Antibody Fv design against a helix-turn-helix domain-containing protein

The target was a helix-turn-helix domain-containing protein: MPYLDHQPEDTWQKRLFDKLKNVEDKLDRLLVLREQEIDTTIRPPLKPEYLDIIDVSKILKVEQKTIYNWVWAGKIPYLKANGRLLFLREEIDEMLRKRDGW

The starting Fv, with its heavy (H:) and light (L:) chains each numbered sequentially, was: VH: QVQLVQSGAEVKKPGASVKVSCKASGYTFTDYIMNWVRQATGQGLEWMGWIIADDGNTGYAQKFQGRVTMTRNTSISTAYMELSSLRSEDTAVYYCARKDISLLKDSLDYWGQGTTVTVSS VL: QSVLTQPPSVSAAPGQKVTISCSGSSSNIGNHTVSWYQQLPGTAPKLLIYDNNQRPSGIPDRFSGSKSGTSATLGITGLQTGDEADYYCGTKDTSPRQQIVFGGGTKLTVL

Predicted starting complex, target first:
């Protein structure tokens, strides 16, 4: 009985399969990036990311107290859920792009 | 310990300007929003506007838009309210009042002693 | 013409109870917390009640606050002559823009 059947991992067929898998993975990543580009330019994200005040403090590099004052004054977009402040990542990112215009 | 100390009384003629100062102590000035409120003799409280001490952004009551300027100097923890083109109807006591920092509290927790501004010919 | 409506005056005898009403709208009392301010004659206003029903340190528990819908109420029990003052409700209003609004004030007389 040949033992060649015990080493399929080193065959040219396995190397080809691994290359095809790698190409498939790269195509999947490109499709995800393409979808993200369309969502950010044409329509809202299908899966919005919610941030809390700690996340926003880190992103904007300001104290939480500053963010509270901005919320009170209407200077930052926010959502209110059961007494909690939430922020849409997209809206915070848009604010950063237009910070000087605000 | 929190104190808001305002500048002294002013007597002005119609058409002049007045600038009232409010020196804050006992807290981190730049963490808070400062409000200005006036009260004519025998009248109620009239909100004039707010300033965010940190970045200097303001919001004014429509009645005062174009006549009021609110500023601050963060190095000396002092807020200012300037009212121009004064009329006799501007005769009032002017207060600074600190907005509580919490989003859930819309209260003015500490008030200055008031600055009397009299506008007479 | 204050945005928030208060009775112009109330009175009662020492030891009695009064309530002071404050009526607003959905853009103010309906969506924001109510504060009450006491102004003794010749003095600056002082925060009396915040967050609808909370007392700052040093305010006795005979002062109480409540809110329902677009209305708020200040309650004062065990009236004392030192309670003679003007009382103002205040809150945030978002119409048309972010601001503080006050009631017209209520003069309390203790007879």
């Amino acid at each position: 009985m040949p033992y060649l059947d015990h080493q399929p991992e080193d065959t040219w067929q396995k190397r080809l399969f691994d290359k095809l898998k790698n190409v498939e993975d790269k195509l999947d990543r490109l499709l995800v990036l393409r979808e993200q580009e369309i969502d950010t330019t044409i329509r809202p994200p299908l899966k919005p990311e919610y941030l809390d005040i700690i996340d926003v403090s880190k992103i904007l590099k300001v104290e939480q107290k500053t963010i509270y004052n901005w919320v009170w004054a209407g200077k930052i977009p926010y959502l209110k859920a059961n007494g909690r402040l939430l922020f849409l990542r997209e809206e915070i990112d848009e604010m950063l792009r237009k910070r000087d215009g605000w | 310990q929190v104190q808001l100390v305002q500048s002294g009384a002013e007597v002005k003629k119609p058409g002049a300007s007045v600038k009232v100062s409010c020196k804050a102590s006992g807290y981190t000035f730049t963490d808070y929003i400062m409000n200005w409120v006036r009260q004519a003799t025998g009248q109620g409280l009239e909100w004039m506007g707010w300033i965010i001490a940190d970045d200097g952004n303001t919001g004014y009551a429509q009645k005062f838009q174009g006549r009021v300027t609110m500023t601050r100097n963060t190095s000396i923890s002092t807020a200012y309210m300037e009212l121009s083109s004064l009329r006799s109807e501007d005769t009032a006591v002017y207060y600074c009042a600190r907005k509580d920092i919490s989003l859930l509290k819309d209260s003015l927790d500490y008030w200055g002693q008031g600055t009397t501004v009299t506008v007479s010919s | 013409q204050s945005v928030l409506t208060q009775p112009p005056s109330v009175s009662a005898a020492p030891g009695q109870k009064v309530t002071i009403s404050c009526s607003g709208s959905s853009s103010n009392i309906g969506n924001h917390t109510v504060s009450w301010y006491q102004q003794l004659p010749g003095t600056a206003p002082k925060l009396l009640i915040y967050d609808n029903n909370q007392r700052p340190s040093g305010i006795p528990d005979r002062f109480s606050g409540s809110k329902s819908g677009t209305s708020a109420t200040l309650g004062i029990t065990g009236l004392q002559t030192g309670d003679e003052a003007d009382y103002y409700c205040g809150t945030k209003d978002t119409s048309p823009r972010q601001q503080i609004v006050f009631g017209g004030g209520t003069k309390l007389t203790v007879l």

All structures and binding effects here were predicted rather than measured, and they may be mistaken.

Step 1. The mutation was H:lysine 99 to phenylalanine, in CDR-H3, where the lysine lay against the target's Trp72. The variant was a poorer predicted binder, so the starting design remained the parent sequence. It could not be placed reliably on the target, perhaps because a rigid ring did not fit where a flexible chain had.

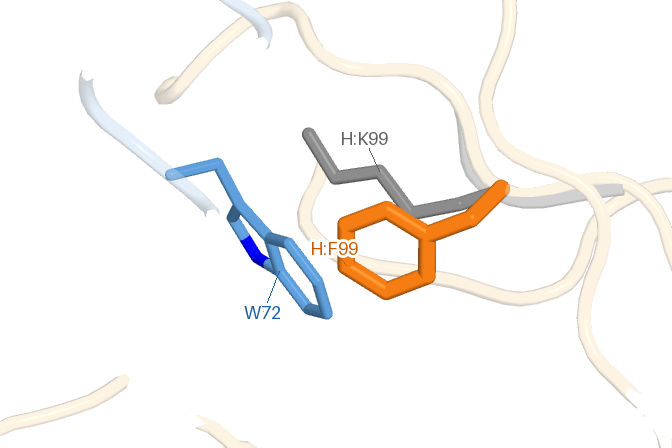
H:lysine 99 to phenylalanine is overlaid on the parent's pose near target Trp72, with the old side chain gray, the new one orange and the target blue. Only one of the repeated predictions is pictured each time, with dashes for its possible hydrogen bonds; the description keeps to bonds found in a majority of the models.

Step 2. In CDR-L3, the mutation L:glutamine 98 to proline replaced a residue that touched the target's Ala73 and Gly74. This gave a better predicted binder, which became the parent sequence. Proline kept the Ala73 contact and gave up Gly74. Its ring restricts the backbone, so it may have steadied the loop against the end of the target helix.

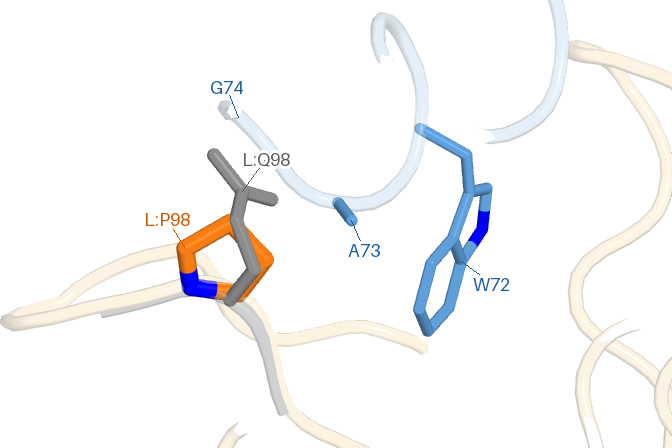
L:glutamine 98 to proline is shown in the variant's pose with target Trp72, Ala73 and Gly74.

Step 3. The mutation H:lysine 99 to tryptophan again altered the side chain resting on target Trp72. The result was a poorer predicted binder and was not kept. No dependable binding arrangement emerged. Together with the phenylalanine result, this suggested that the space beside Trp72 did not suit bulky aromatic groups.

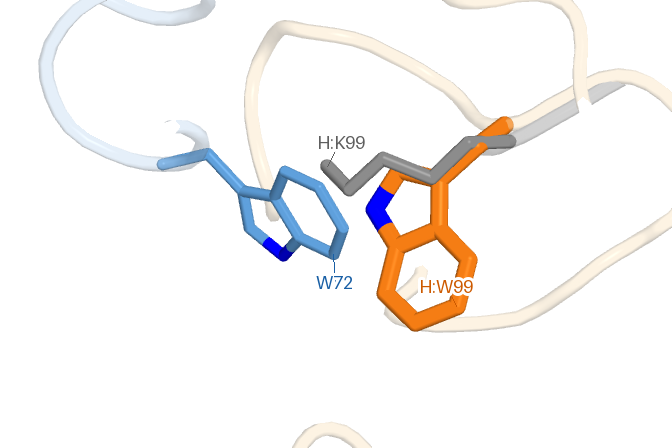
H:lysine 99 to tryptophan is overlaid on the parent's pose beside target Trp72.

Step 4. Next came H:aspartate 106 to glutamate, at a CDR-H3 position that hydrogen-bonded to target Trp72. A poorer predicted binder resulted, and the aspartate stayed. Glutamate still made the hydrogen bond, but the Fv sat differently on the target. Making room for the extra methylene may have compromised the fit nearby.

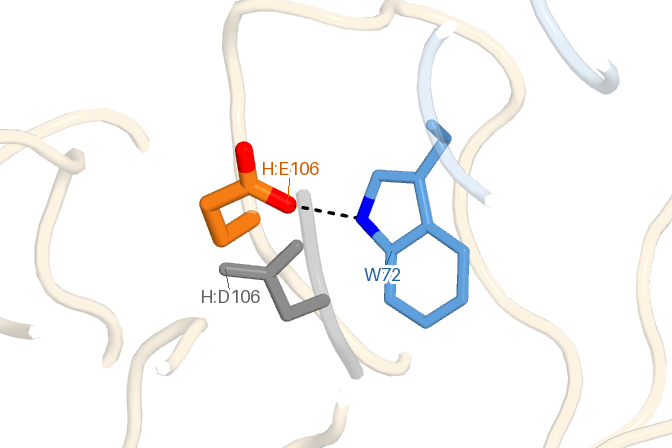
H:aspartate 106 to glutamate is shown with target Trp72.

Step 5. The mutation H:isoleucine 101 to threonine changed a CDR-H3 residue that leaned on target Lys65. The variant was a better predicted binder and took over as the parent sequence. Threonine had no consistent target contact, the Fv shifted, and H:Leu103 lost its contact with target Tyr68. These losses did not explain the gain, although a smaller, polar side chain may have been easier to accommodate near a charged lysine.

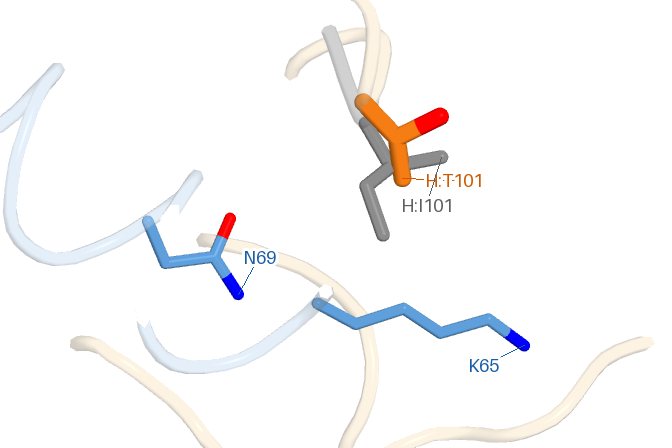
H:isoleucine 101 to threonine appears with target Lys65 and Asn69.

Step 6. Two mutations came together, H:tyrosine 32 to phenylalanine in CDR-H1 and H:isoleucine 52 to proline in CDR-H2. The tyrosine only grazed target Asn69, whereas the isoleucine packed against it. The pair made a far poorer predicted binder, and neither was retained. The variant had no reliable placement on the target. Proline might have distorted CDR-H2, or the tyrosine hydroxyl might have mattered, but this step could not separate the effects.

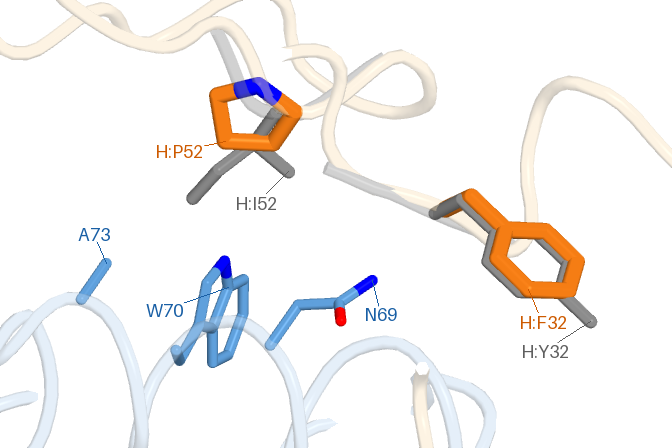
H:tyrosine 32 to phenylalanine and H:isoleucine 52 to proline are overlaid on the parent's pose near target Asn69, Trp70 and Ala73.

Step 7. The single mutation H:isoleucine 52 to serine replaced the same side chain that packed against target Asn69. This too was a far poorer predicted binder and was dropped. Again the complex could not be modelled with confidence. A change at position 52 alone was thus enough for a large loss, and both replacements fitted the idea that isoleucine's nonpolar bulk supported this part of the interface.

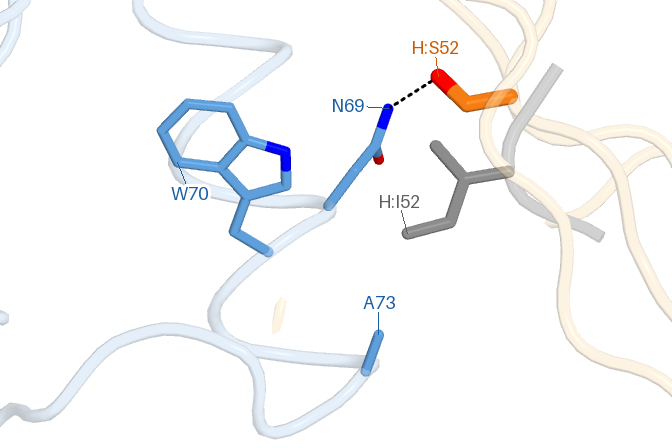
H:isoleucine 52 to serine is shown with target Asn69, Trp70 and Ala73.

Step 8. In CDR-H3, H:leucine 103 to phenylalanine enlarged a residue lying on the target's Val71, Trp72 and Leu85. The variant was about as good a predicted binder as the parent sequence, which stayed in place. The ring kept Val71 and Leu85, left Trp72, and reached target Tyr68 and Lys80. This largely nonpolar patch seemed to accept either side chain, with gains and losses roughly balancing.

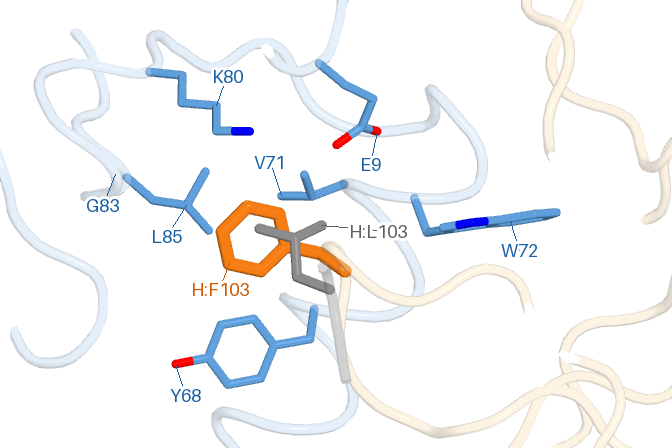
H:leucine 103 to phenylalanine is shown in the variant's pose among target residues including Tyr68, Val71, Trp72, Lys80 and Leu85.

Step 9. The neighbouring mutation, H:leucine 104 to isoleucine, affected a residue that only brushed target Lys80. It yielded a comparable predicted binder, and leucine was retained. Isoleucine made no lasting contact with the target. With so little contact in this pose, moving a branch along the side chain probably mattered little.

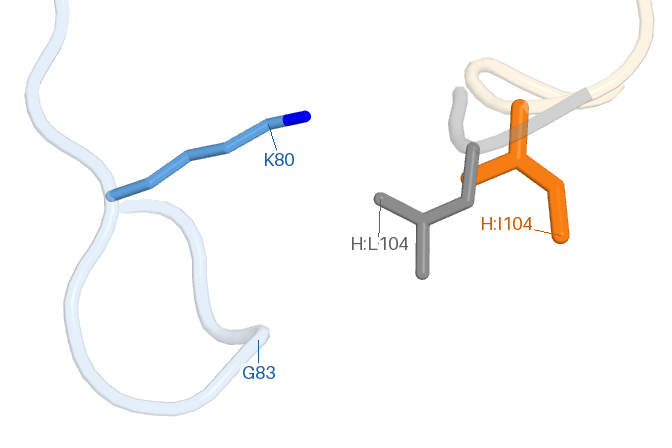
H:leucine 104 to isoleucine appears with target Lys80 and Gly83.

Step 10. CDR-H2 received both H:aspartate 54 to glutamate and H:asparagine 57 to aspartate. The old aspartate hydrogen-bonded to target Thr66, and the asparagine rested against target Lys75. Together the mutations produced a better predicted binder, and both entered the parent sequence. In a shifted pose, H:Glu54 kept the hydrogen bond and also packed against Thr66. H:Asp57 stayed against Lys75 and formed a salt bridge with it, and the unchanged H:Asp55 gained one too. Longer reach at Thr66 or charge pairing at Lys75 could have helped, but neither mutation was tested alone.

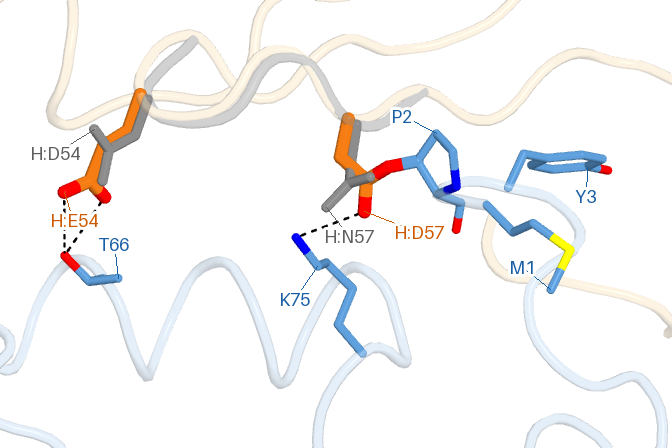
H:aspartate 54 to glutamate and H:asparagine 57 to aspartate are shown in the variant's pose with target residues including Thr66 and Lys75.

Step 11. The mutation H:lysine 105 to glutamine removed a charge from a CDR-H3 residue in marginal contact with target Trp72. As a predicted binder the variant was essentially unchanged, and it was not adopted. Glutamine made similarly faint contact, suggesting that the charge here contributed little.

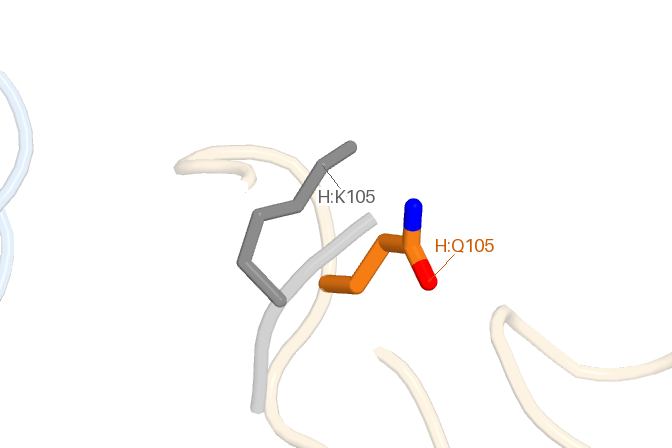
H:lysine 105 to glutamine is shown with no target residue near enough to draw.

Step 12. With H:aspartate 57 to isoleucine, a nonpolar group replaced the acid that touched target Lys75 and paired with its charge. The variant was a similar predicted binder, so the parent sequence kept aspartate. Isoleucine still lay against Lys75, but the salt bridges from both H:Asp57 and H:Asp55 disappeared. The Fv moved, and H:Ile52 regained contact with target Asn69. Either new packing compensated, or the salt bridges were worth little, as is common on solvent-exposed surfaces.

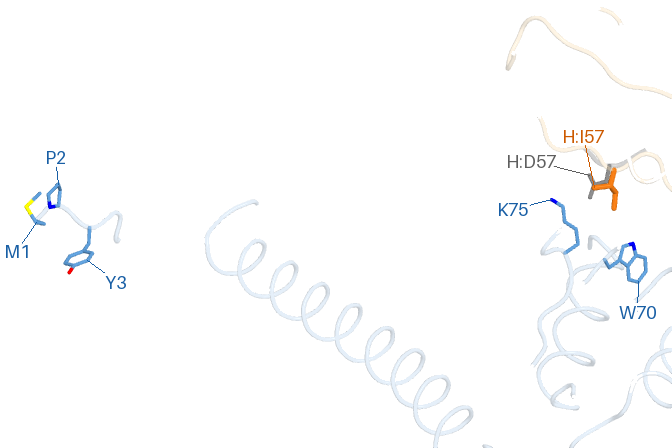
H:aspartate 57 to isoleucine appears with target Met1, Pro2, Tyr3, Trp70 and Lys75.

Step 13. The mutation H:tryptophan 50 to leucine shrank a CDR-H2 side chain that met the target's Trp72 and Ala73. Neither a better nor a poorer predicted binder, the variant was set aside. Leucine held both contacts as the pose changed. H:Ile52 reached Ala73 and H:Thr58 made a backbone hydrogen bond to target Lys75, while H:Asp55 lost its salt bridge. A smaller nonpolar residue apparently sufficed when its neighbours could adjust.

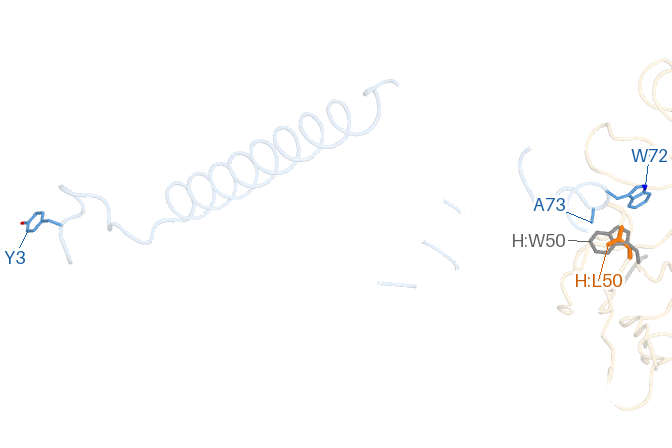
H:tryptophan 50 to leucine is shown with target Tyr3, Trp72 and Ala73.

Step 14. In CDR-L3, L:lysine 92 to phenylalanine replaced a residue that both packed against target Trp72 and hydrogen-bonded to its backbone. The outcome was a far poorer predicted binder, and lysine stayed. No trustworthy pose was obtained. Phenylalanine's side chain cannot donate that hydrogen bond, and its ring may also have crowded the site.

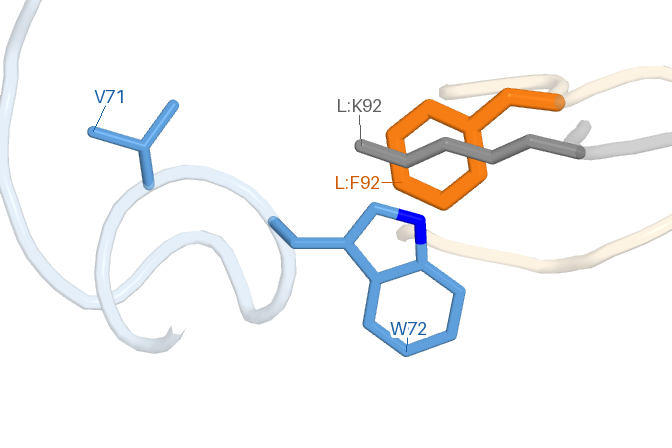
L:lysine 92 to phenylalanine appears with target Val71 and Trp72.

Step 15. The mutation H:lysine 99 to leucine returned to the CDR-H3 position lying against target Trp72. This variant was a far better predicted binder and became the parent sequence. Leucine preserved the contact while the Fv repositioned. H:Thr101 now touched target Tyr68 and hydrogen-bonded to both the backbone and side chain of target Asn69. Meanwhile, H:Ile33 lost its packing with Trp72, and H:Asp106 lost its hydrogen bond to that residue. Leucine probably supplied a nonpolar surface without the cost of burying lysine's charge, and without the bulk of the aromatic rings tried on earlier parent sequences.

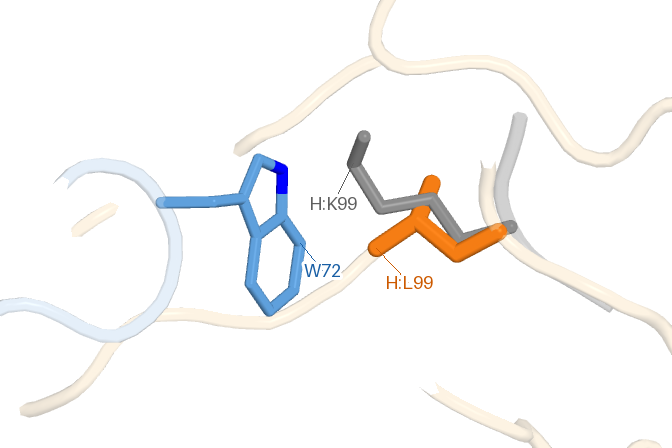
H:lysine 99 to leucine is shown beside target Trp72.

Step 16. The mutation L:glutamine 99 to leucine altered a CDR-L3 residue that scarcely reached target Trp72. It gave a roughly equivalent predicted binder and was not carried forward. Leucine found no stable target contact, although H:Ile33 touched Trp72 again. The position probably lay too far toward the edge for a nonpolar group to help.

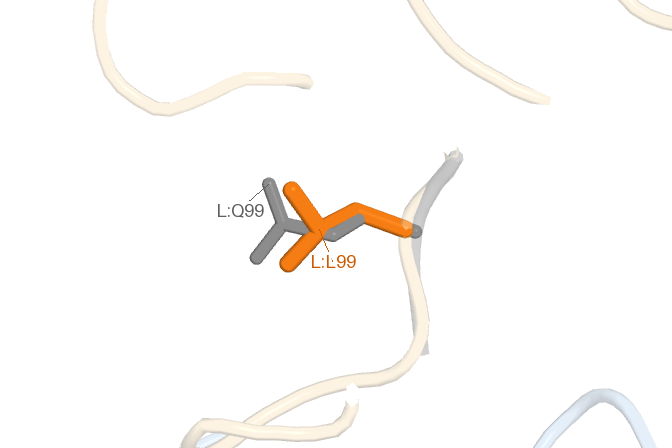
L:glutamine 99 to leucine is shown in the variant's pose, with no target residue close enough to include.

The best design overall was the one from step 15, a far better predicted binder than the start. It carried L:Pro98, H:Glu54, H:Asp57, H:Leu99 and H:Thr101, and its interface was modelled with confidence.

Its sequence was: VH: QVQLVQSGAEVKKPGASVKVSCKASGYTFTDYIMNWVRQATGQGLEWMGWIIAEDGDTGYAQKFQGRVTMTRNTSISTAYMELSSLRSEDTAVYYCARLDTSLLKDSLDYWGQGTTVTVSS VL: QSVLTQPPSVSAAPGQKVTISCSGSSSNIGNHTVSWYQQLPGTAPKLLIYDNNQRPSGIPDRFSGSKSGTSATLGITGLQTGDEADYYCGTKDTSPRPQIVFGGGTKLTVL

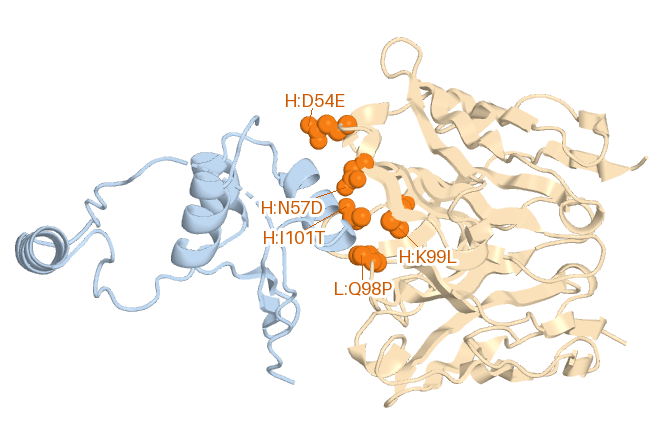
The whole final complex is shown with the target pale blue, the binder pale orange and the side chains that differ from the start as orange spheres.

The predictions favored a binder that enclosed target Trp72 with well-fitted, largely nonpolar surfaces. In the final model, H:Trp50, H:Leu99, H:Thr101, H:Asp106, L:Lys92, L:Pro98 and L:Ile100 all packed against it. The two original lysines there behaved differently. H:99 was best as a medium-sized aliphatic residue, whereas L:92 strongly preferred lysine to phenylalanine, probably for its hydrogen bond to the target backbone. Proline was favored at L:98, and H:50 accepted either tryptophan or leucine.

Along the same target helix, the predictions favored a small hydrogen-bonding side chain at H:101 near Asn69, and isoleucine at H:52. H:Asp31 paired with target Lys65 but was never varied. H:Glu54 and H:Asp57 were favored as a pair facing target Thr66 and Lys75, although the charge at H:57 appeared dispensable. The target patch around Tyr68 and Leu85 took a nonpolar CDR-H3 residue, H:Leu103 at the start and H:Leu104 in the final model.

The changes to avoid, according to the predictions, were aromatic rings at H:99 or L:92, a longer acid at H:106, and serine or probably proline at H:52.